# Tuning a minibinder against a bacterial CoA-binding protein

The target is a bacterial CoA-binding domain-containing protein.

Target sequence: MKTTSRAAVEDFLAQRVLAVAGVSKNKKKFGNTIFRELREKGYRLFPVNPNAAEIDGEKCFSSLKELPEEVGGVIIVTPPAETAKVVKDAADAGIRRVWLQQGAETGEAISLGREKGLSVVHGECILMFAEPAAFPHKAHRWIWGLLGKLPR

Starting binder sequence: DLLLRLQINQIINLARLRILRIALRILARMIRAAARAAEEARRAGNRRAYDRASILEDQLEYIYESLRREYREYRREYRENQRALRRVIAALA

The predicted pose of the binder on its target:
């Protein structure tokens, strides 16, 4: 089975400033979990949702074009049907790296990101790799390794 | 060649399915335990304990769904390869 390269994972996580598309007013959405956990790990994150003014007490931006500074990448945690549009929006905004969170990717979104010349990570949960990983994500990573799916 | 390749793939797929079945069973128990801890904390008025248990429950549910998706994928592959094996064996008769 094809796996995402380790170099692409490391390159994305080396970016200090990121956007998160797929956050919600519903705090239980996994995009919100990613936002909270990466912020706790020292990442500077800009939440993006056209239908929310605020996420977890922080300003939420309506689009990737309205971010107050350049970001090194965008983490996409949208329903699969929406993911390709967000990839296009990232490319249009000059963002060079996308992380299609596990479960959000489609063949269309992956192909579009590659056609636009973006670095595309897909099929991986970012919380497995953003150190220090909390216990549940370490366990997830360990099982991923047993399945032979860890990035090389 | 094709016969050997399919046989090897089926061994690997069975191992993957067994790993995932065990992991999913354990995760289901852990999710239930986290849900119980969250309810106990709620009744006790212990906000910090409630938040910790609720966060853990959400993390475990995500991982459960991640592995459940993989289980379905390997189960589909296993069944497809089983059908291919039957065809190859029939062609040798």
């Amino acid at each position: 089975m094809k796996t995402t390269s380790r170099a692409a994972v490391e390159d994305f996580l080396a970016q200090r400033v990121l956007a998160v598309a797929g956050v919600s007013k519903n705090k239980k959405k996994f995009g919100n979990t990613i936002f909270r956990e990466l912020r706790e790990k020292g990442y500077r994150l800009f939440p993006v949702n056209p239908n929310a003014a605020e996420i977890d007490g922080e300003k939420c931006f309506s689009s990737l074009k309205e971010l107050p500074e350049e970001v090194g990448g965008v983490i996409i945690v949208t329903p699969p049907a929406e993911t390709a549009k967000v990839v296009k929006d990232a490319a249009d905004a000059g963002i060079r790296r996308v992380w299609l969170q596990q479960g959000a990717e489609t063949g269309e979104a992956i192909s579009l990101g590659r056609e636009k010349g973006l670095s595309v990570v897909h099929g991986e949960c970012i919380l497995m790799f953003a150190e220090p990983a909390a216990f549940p994500h370490k366990a997830h990573r360990w099982i991923w390794g047993l399945l032979g799916k860890l990035p090389r | 060649d094709l016969l050997l390749r399919l046989q090897i793939n089926q061994i690997i797929n069975l191992a993957r399915l067994r790993i995932l079945r065990i992991a999913l069973r354990i995760l289901a128990r852990m999710i239930r335990a986290a849900a119980r801890a969250a309810e106990e904390a709620r009744r006790a008025g212990n906000r910090r304990a409630y938040d910790r248990a609720s966060i853990l429950e959400d993390q475990l549910e995500y991982i459960y769904e991640s592995l459940r998706r993989e289980y379905r994928e390997y189960r589909r592959e296993y069944r497809e390869n089983q059908r291919a094996l039957r065809r190859v064996i029939a062609a040798l008769a």

All structures and effects described here are computed predictions, and none has been measured in an experiment.

## 1. A23W

A23W is predicted to impair binding relative to the starting design, which remains the reference. Ala23, on the binder's first helix, only grazes target Ile143, whereas tryptophan rests against both Trp142 and Ile143. Binder Gln59 also gains contact with target Thr33. These added contacts do not explain the setback, though the site may suit a small side chain.

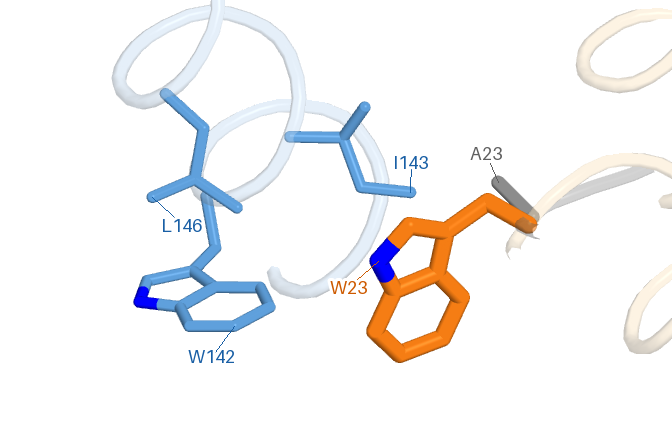
A23W near target Trp142, Ile143 and Leu146, with the old side chain gray, the new one orange and target residues blue. Throughout, dashed lines are the polar contacts of just the one model drawn; the discussion ignores those that don't recur across predictions.

## 2. Y62H

With Y62H, computed binding goes up, and this mutant becomes the reference. On the binder's second helix, Tyr62 lies against target Phe30 and Cys125 and hydrogen-bonds to Gln101 and the Gln102 backbone. Histidine keeps only the Phe30 contact, while binder Gln59 gains one with target His137. The smaller ring may fit this partly polar site more easily, but the contacts alone do not account for the gain.

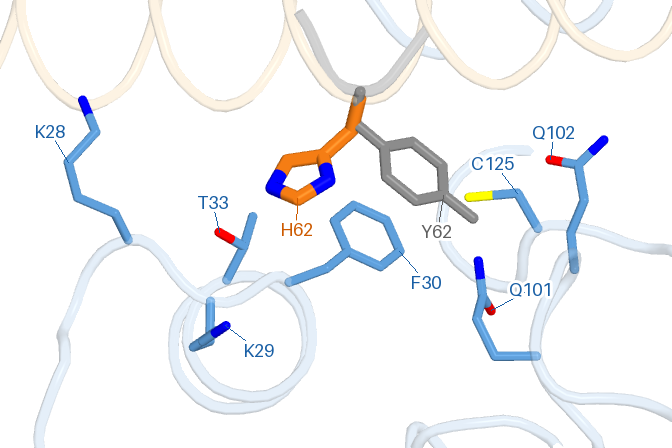
Y62H among target Phe30, Gln101, Gln102 and Cys125.

## 3. E70K

Predicted binding is much weaker with E70K, so the mutation is dropped. Glu70, on the second helix, leans on target Trp144 and forms a salt bridge with Lys149. Lysine still reaches Trp144 but puts a positive charge beside Lys149, making repulsion a likely cause. A new contact between binder Tyr74 and target Leu147 does not compensate.

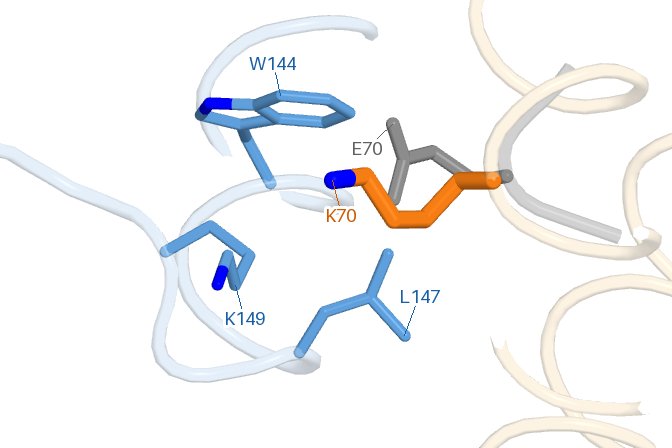
E70K beside target Trp144, Leu147 and Lys149.

## 4. L20A, R69K, E70R, Y74W

Together, L20A, R69K, E70R and Y74W are predicted to weaken binding sharply, and the reference stands. In the reference, binder Leu20 meets target Leu147, Arg69 brushes target Gln102 and Gly103, and Tyr74 skims target Leu147 and Lys149. The mutant cannot be placed reliably, so its contacts are unknown. Arg70 would again bring positive charge toward target Lys149, although no mutation can be singled out.

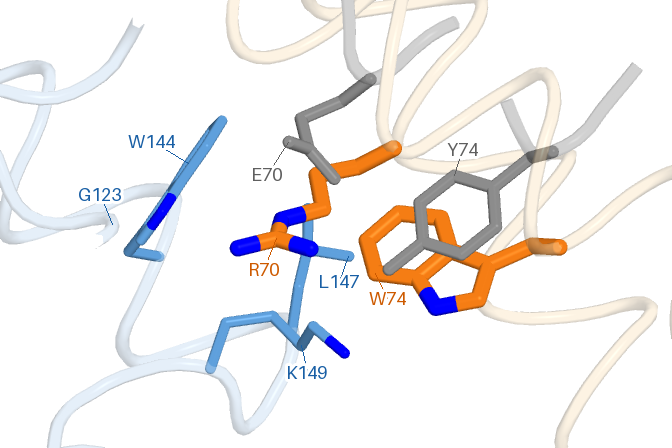
E70R and Y74W with target Trp144, Leu147 and Lys149.

## 5. L20F, D58G, S66A, R69Y

The modelled interaction gets far weaker with L20F, D58G, S66A and R69Y, and none is kept. No dependable bound structure emerges. Alanine cannot make the hydrogen bonds from binder Ser66 to target Gln102 and His140, and glycine may destabilize the second helix. The aromatic rings at binder positions 20 and 69 could also fit poorly.

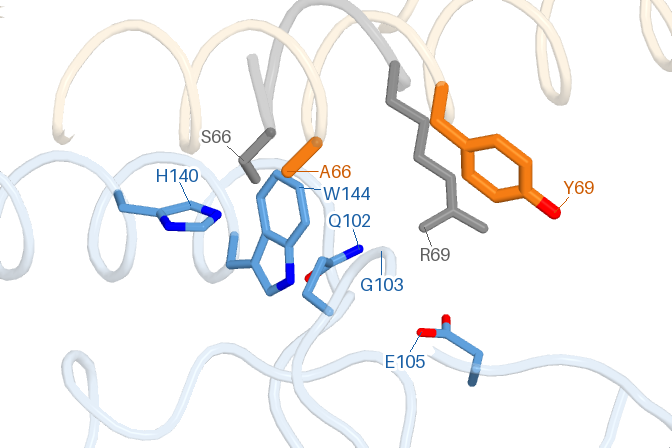
S66A and R69Y near target Gln102, Gly103 and His140.

## 6. L56V, E61V, R69Q

Computed binding goes down with L56V, E61V and R69Q, leaving the reference unchanged. These second-helix mutations remove only faint contacts, from Leu56 to target Pro136 and from Arg69 to target Gln102 and Gly103. Position 61 has no stable partner before or after. The contacts explain little, but valine's low helix propensity may contribute.

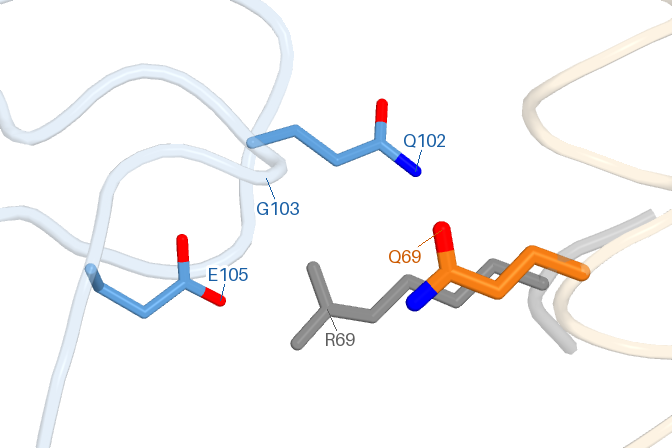
R69Q near target Gln102, Gly103 and Glu105.

## 7. L56I, E57K, I63E, E70A

Combining L56I, E57K, I63E and E70A is predicted to impair binding severely. The mutant has no trustworthy placement and is discarded. Binder positions 56 and 57 have little or no target contact in the reference, but Ile63 sits against target Pro136 and His140, where burying a charged glutamate could be costly. Ala70 also cannot form the salt bridge to target Lys149, and these effects cannot be separated here.

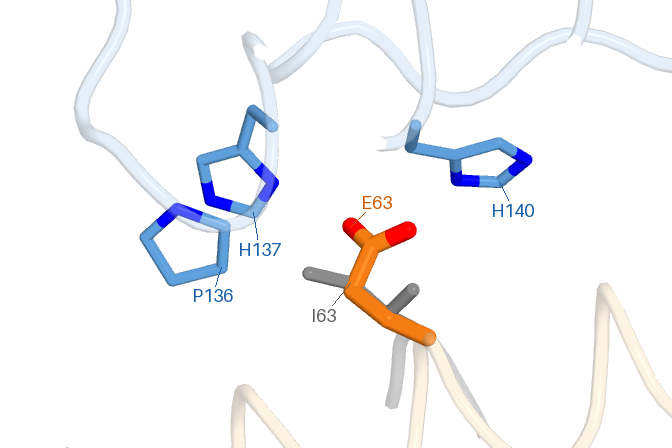
I63E facing target Pro136, His137 and His140.

## 8. I19W

I19W makes predicted binding much weaker and is not retained. Ile19, on the first helix, contacts target Leu146. Tryptophan reaches Ile143 as well, but binder Arg16 loses its contact with target Leu147. The bulky ring may disturb how the two helical surfaces meet.

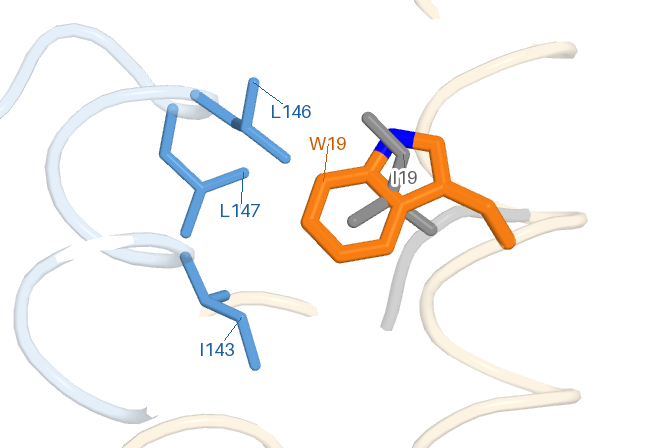
I19W alongside target Ile143, Leu146 and Leu147.

## 9. I55F, D58E, R69N

With I55F, D58E and R69N, computed binding is about the same, so the reference stays. Along the second helix, Phe55 and Glu58 turn glancing contacts with target Arg36 and Lys28, respectively, into closer packing, while Asn69 has no lasting partner. Binder Met30 also meets target Phe135. The added packing may be worth little, or gains and losses may cancel.

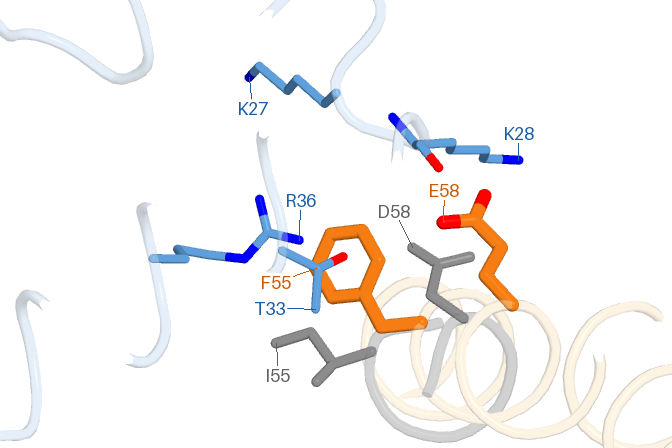
D58E and I55F near target Lys27, Lys28, Thr33 and Arg36.

## 10. A23K

The modelled interaction gets much weaker with A23K, which is set aside. Binder Ala23 lies at the edge of target Ile143, and with lysine the binding arrangement becomes uncertain. A long, charged side chain probably suits this hydrophobic stretch poorly. Together with A23W, this suggests that position 23 favors a small residue.

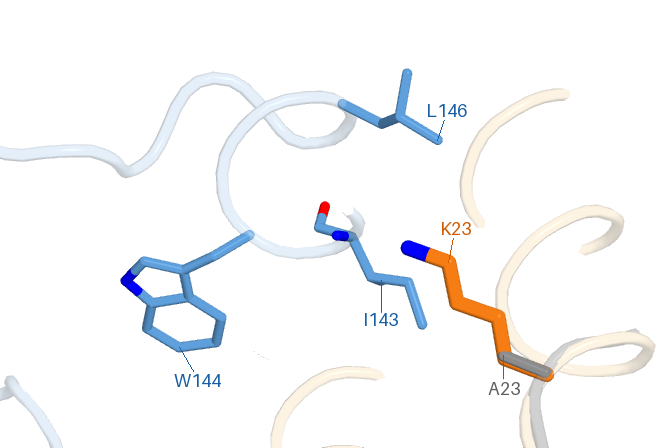
A23K laid onto the reference pose, near target Ile143, Trp144 and Leu146.

## 11. L20V, D58N, E70R

For L20V, D58N and E70R, computed binding goes down steeply, and the reference holds. The mutations alter binder positions facing target Leu147, Lys28 and Lys149, respectively, but the new complex is too uncertain to read. Although its effect is not isolated here, a positive residue at binder position 70 again accompanies a large loss.

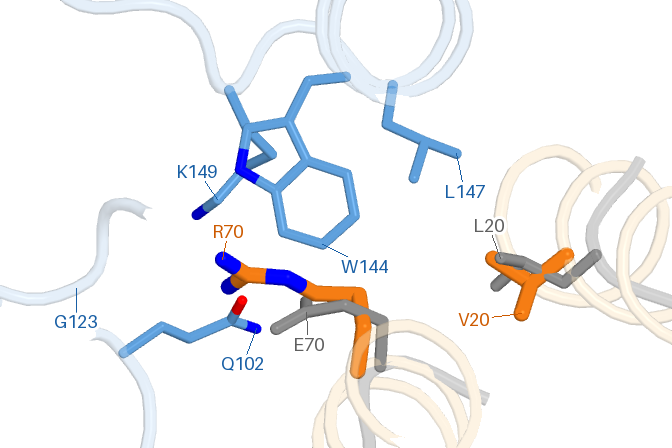
E70R and L20V with target Trp144, Leu147 and Lys149.

## 12. E40R, I55T, Q59I, R75Q

The set E40R, I55T, Q59I and R75Q is predicted to strengthen binding, and all four enter the reference. Binder Gln59 hydrogen-bonds to target Glu37 and contacts Pro136 and His137, whereas Ile59 settles against Thr33 and His137. Binder His62 also gains a hydrogen bond to target Gln101.

Binder Thr55 only brushes target Thr33 and Arg36, and positions 40 and 75 make no persistent target contact in either design. Nonpolar packing by Ile59 is a plausible contributor, but the credit belongs to the whole set.

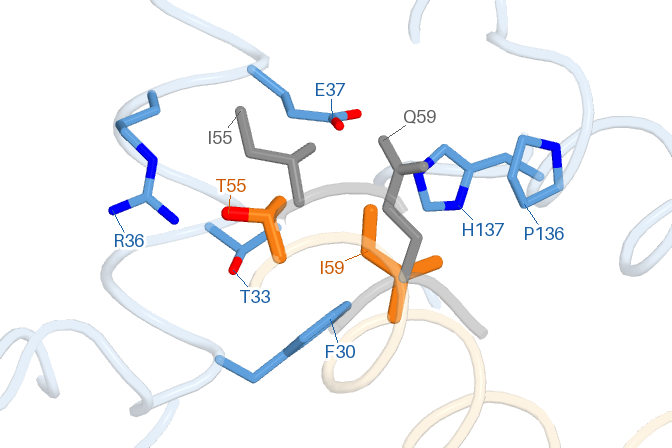
Q59I and I55T among target Thr33, Arg36, Glu37 and His137.

## 13. L20A, E70A, Y74F

Predicted binding is stronger with L20A, E70A and Y74F, making this mutant the reference. Binder Ala70 gives up the salt bridge but still nestles against target Trp144 and Lys149. Phe74, lacking tyrosine's hydroxyl, sits more closely against target Leu147 and Lys149.

On the first helix, Ala20 largely withdraws from target Leu147, while binder Ile19 gains contact with that leucine and Arg16 hydrogen-bonds to its backbone. Binder Ala23 now presses against target Ile143. Smaller side chains may together let the helices close around this hydrophobic patch. The salt bridge is dispensable in this setting, which supports repulsion as the explanation for E70K.

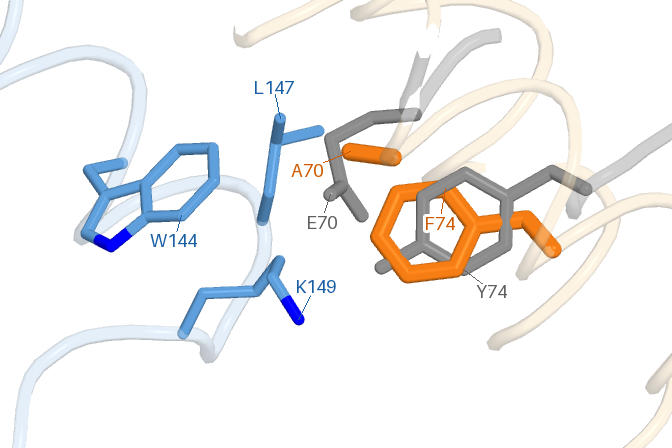
E70A and Y74F beside target Trp144, Leu147 and Lys149.

## 14. I63L, S66L, R69W, F74L

The mutations I63L, S66L, R69W and F74L are predicted to weaken binding greatly, and none is carried forward. Without a credible bound structure, the cause is uncertain. Leucine cannot reproduce the hydrogen bonds from binder Ser66 to target Gln102 and His140. The other mutations reshape the packing residues at positions 63 and 74 and add bulk at 69.

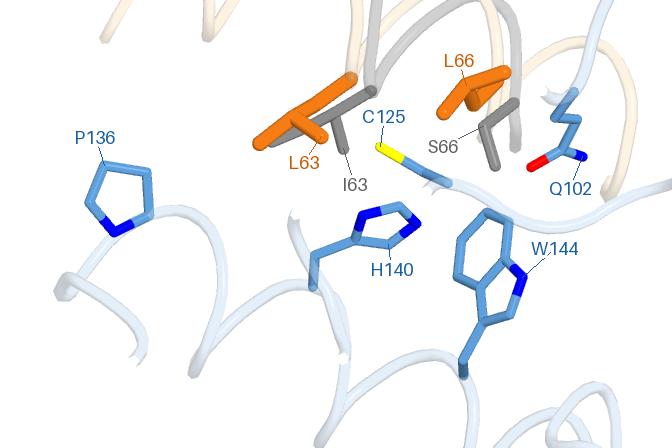
S66L and I63L near target Gln102, Pro136 and His140.

## 15. L17M, D58I, L67F

The modelled interaction is essentially unchanged by L17M, D58I and L67F, so the reference is retained. Binder Leu67 contacts target Ile143 and Trp144, and phenylalanine extends this to His140 and Leu147. Binder Ile58 stays against target Lys28 but loses aspartate's salt bridge, while position 17 remains without a steady partner. Extra packing may offset the lost charge pair, or both may matter little.

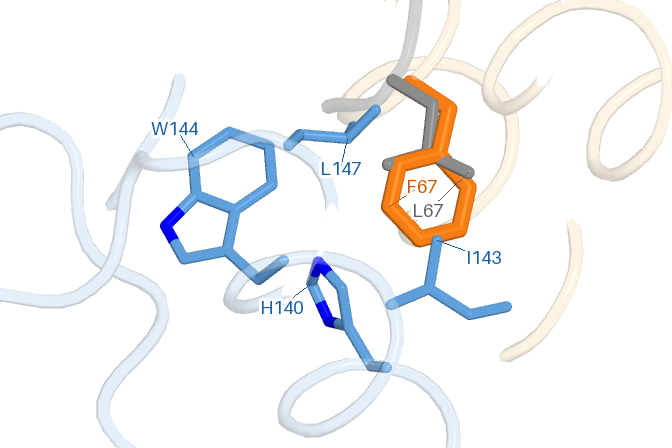
L67F among target His140, Ile143, Trp144 and Leu147.

## The resulting design

The best design is mutant 13, which carries L20A, E40R, I55T, Q59I, Y62H, E70A, Y74F and R75Q. Its predicted binding is much stronger than that of the starting design, and its interface is modelled with confidence.

Final binder sequence: DLLLRLQINQIINLARLRIARIALRILARMIRAAARAAERARRAGNRRAYDRASTLEDILEHIYESLRRAYREFQREYRENQRALRRVIAALA

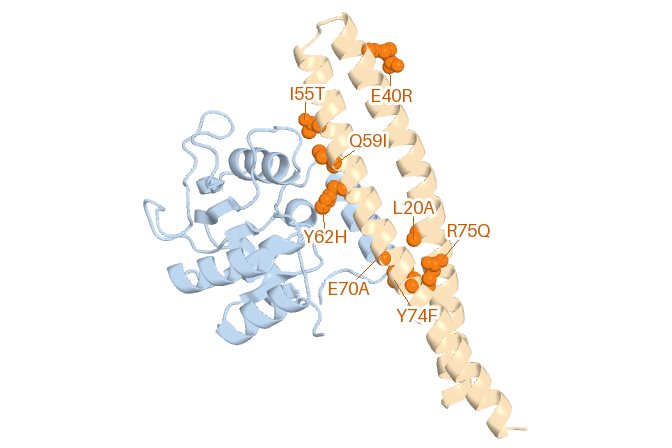
The final complex, with the target pale blue, the binder pale orange and side chains that differ from the start as orange spheres.

## What this target wants from a binder

The predictions favor close nonpolar packing along target Ile143, Trp144, Leu146 and Leu147. Binder Ile19, Leu67 and Phe74 supply it, with small alanines at 23 and 70, while Arg16 hydrogen-bonds to the target backbone. Binder Ile59 and Ile63 extend the packing to target Thr33, Pro136, His137 and His140.

Near target Gln101 and Gln102, the favored design uses compact polar residues: histidine rather than tyrosine at 62, the only gain traced to a single mutation, and serine at 66. Both mutants that replace Ser66 fare much worse, though each carries other mutations. Binder Asp58 and Glu73 pair with target Lys28 and Lys149, respectively, but not every salt bridge appears essential.

The predictions argue against positive charge at binder position 70, tryptophan at 19, large or charged residues at 23 and, less certainly, charge at 63. Extra contacts from a larger side chain do not by themselves mean stronger predicted binding.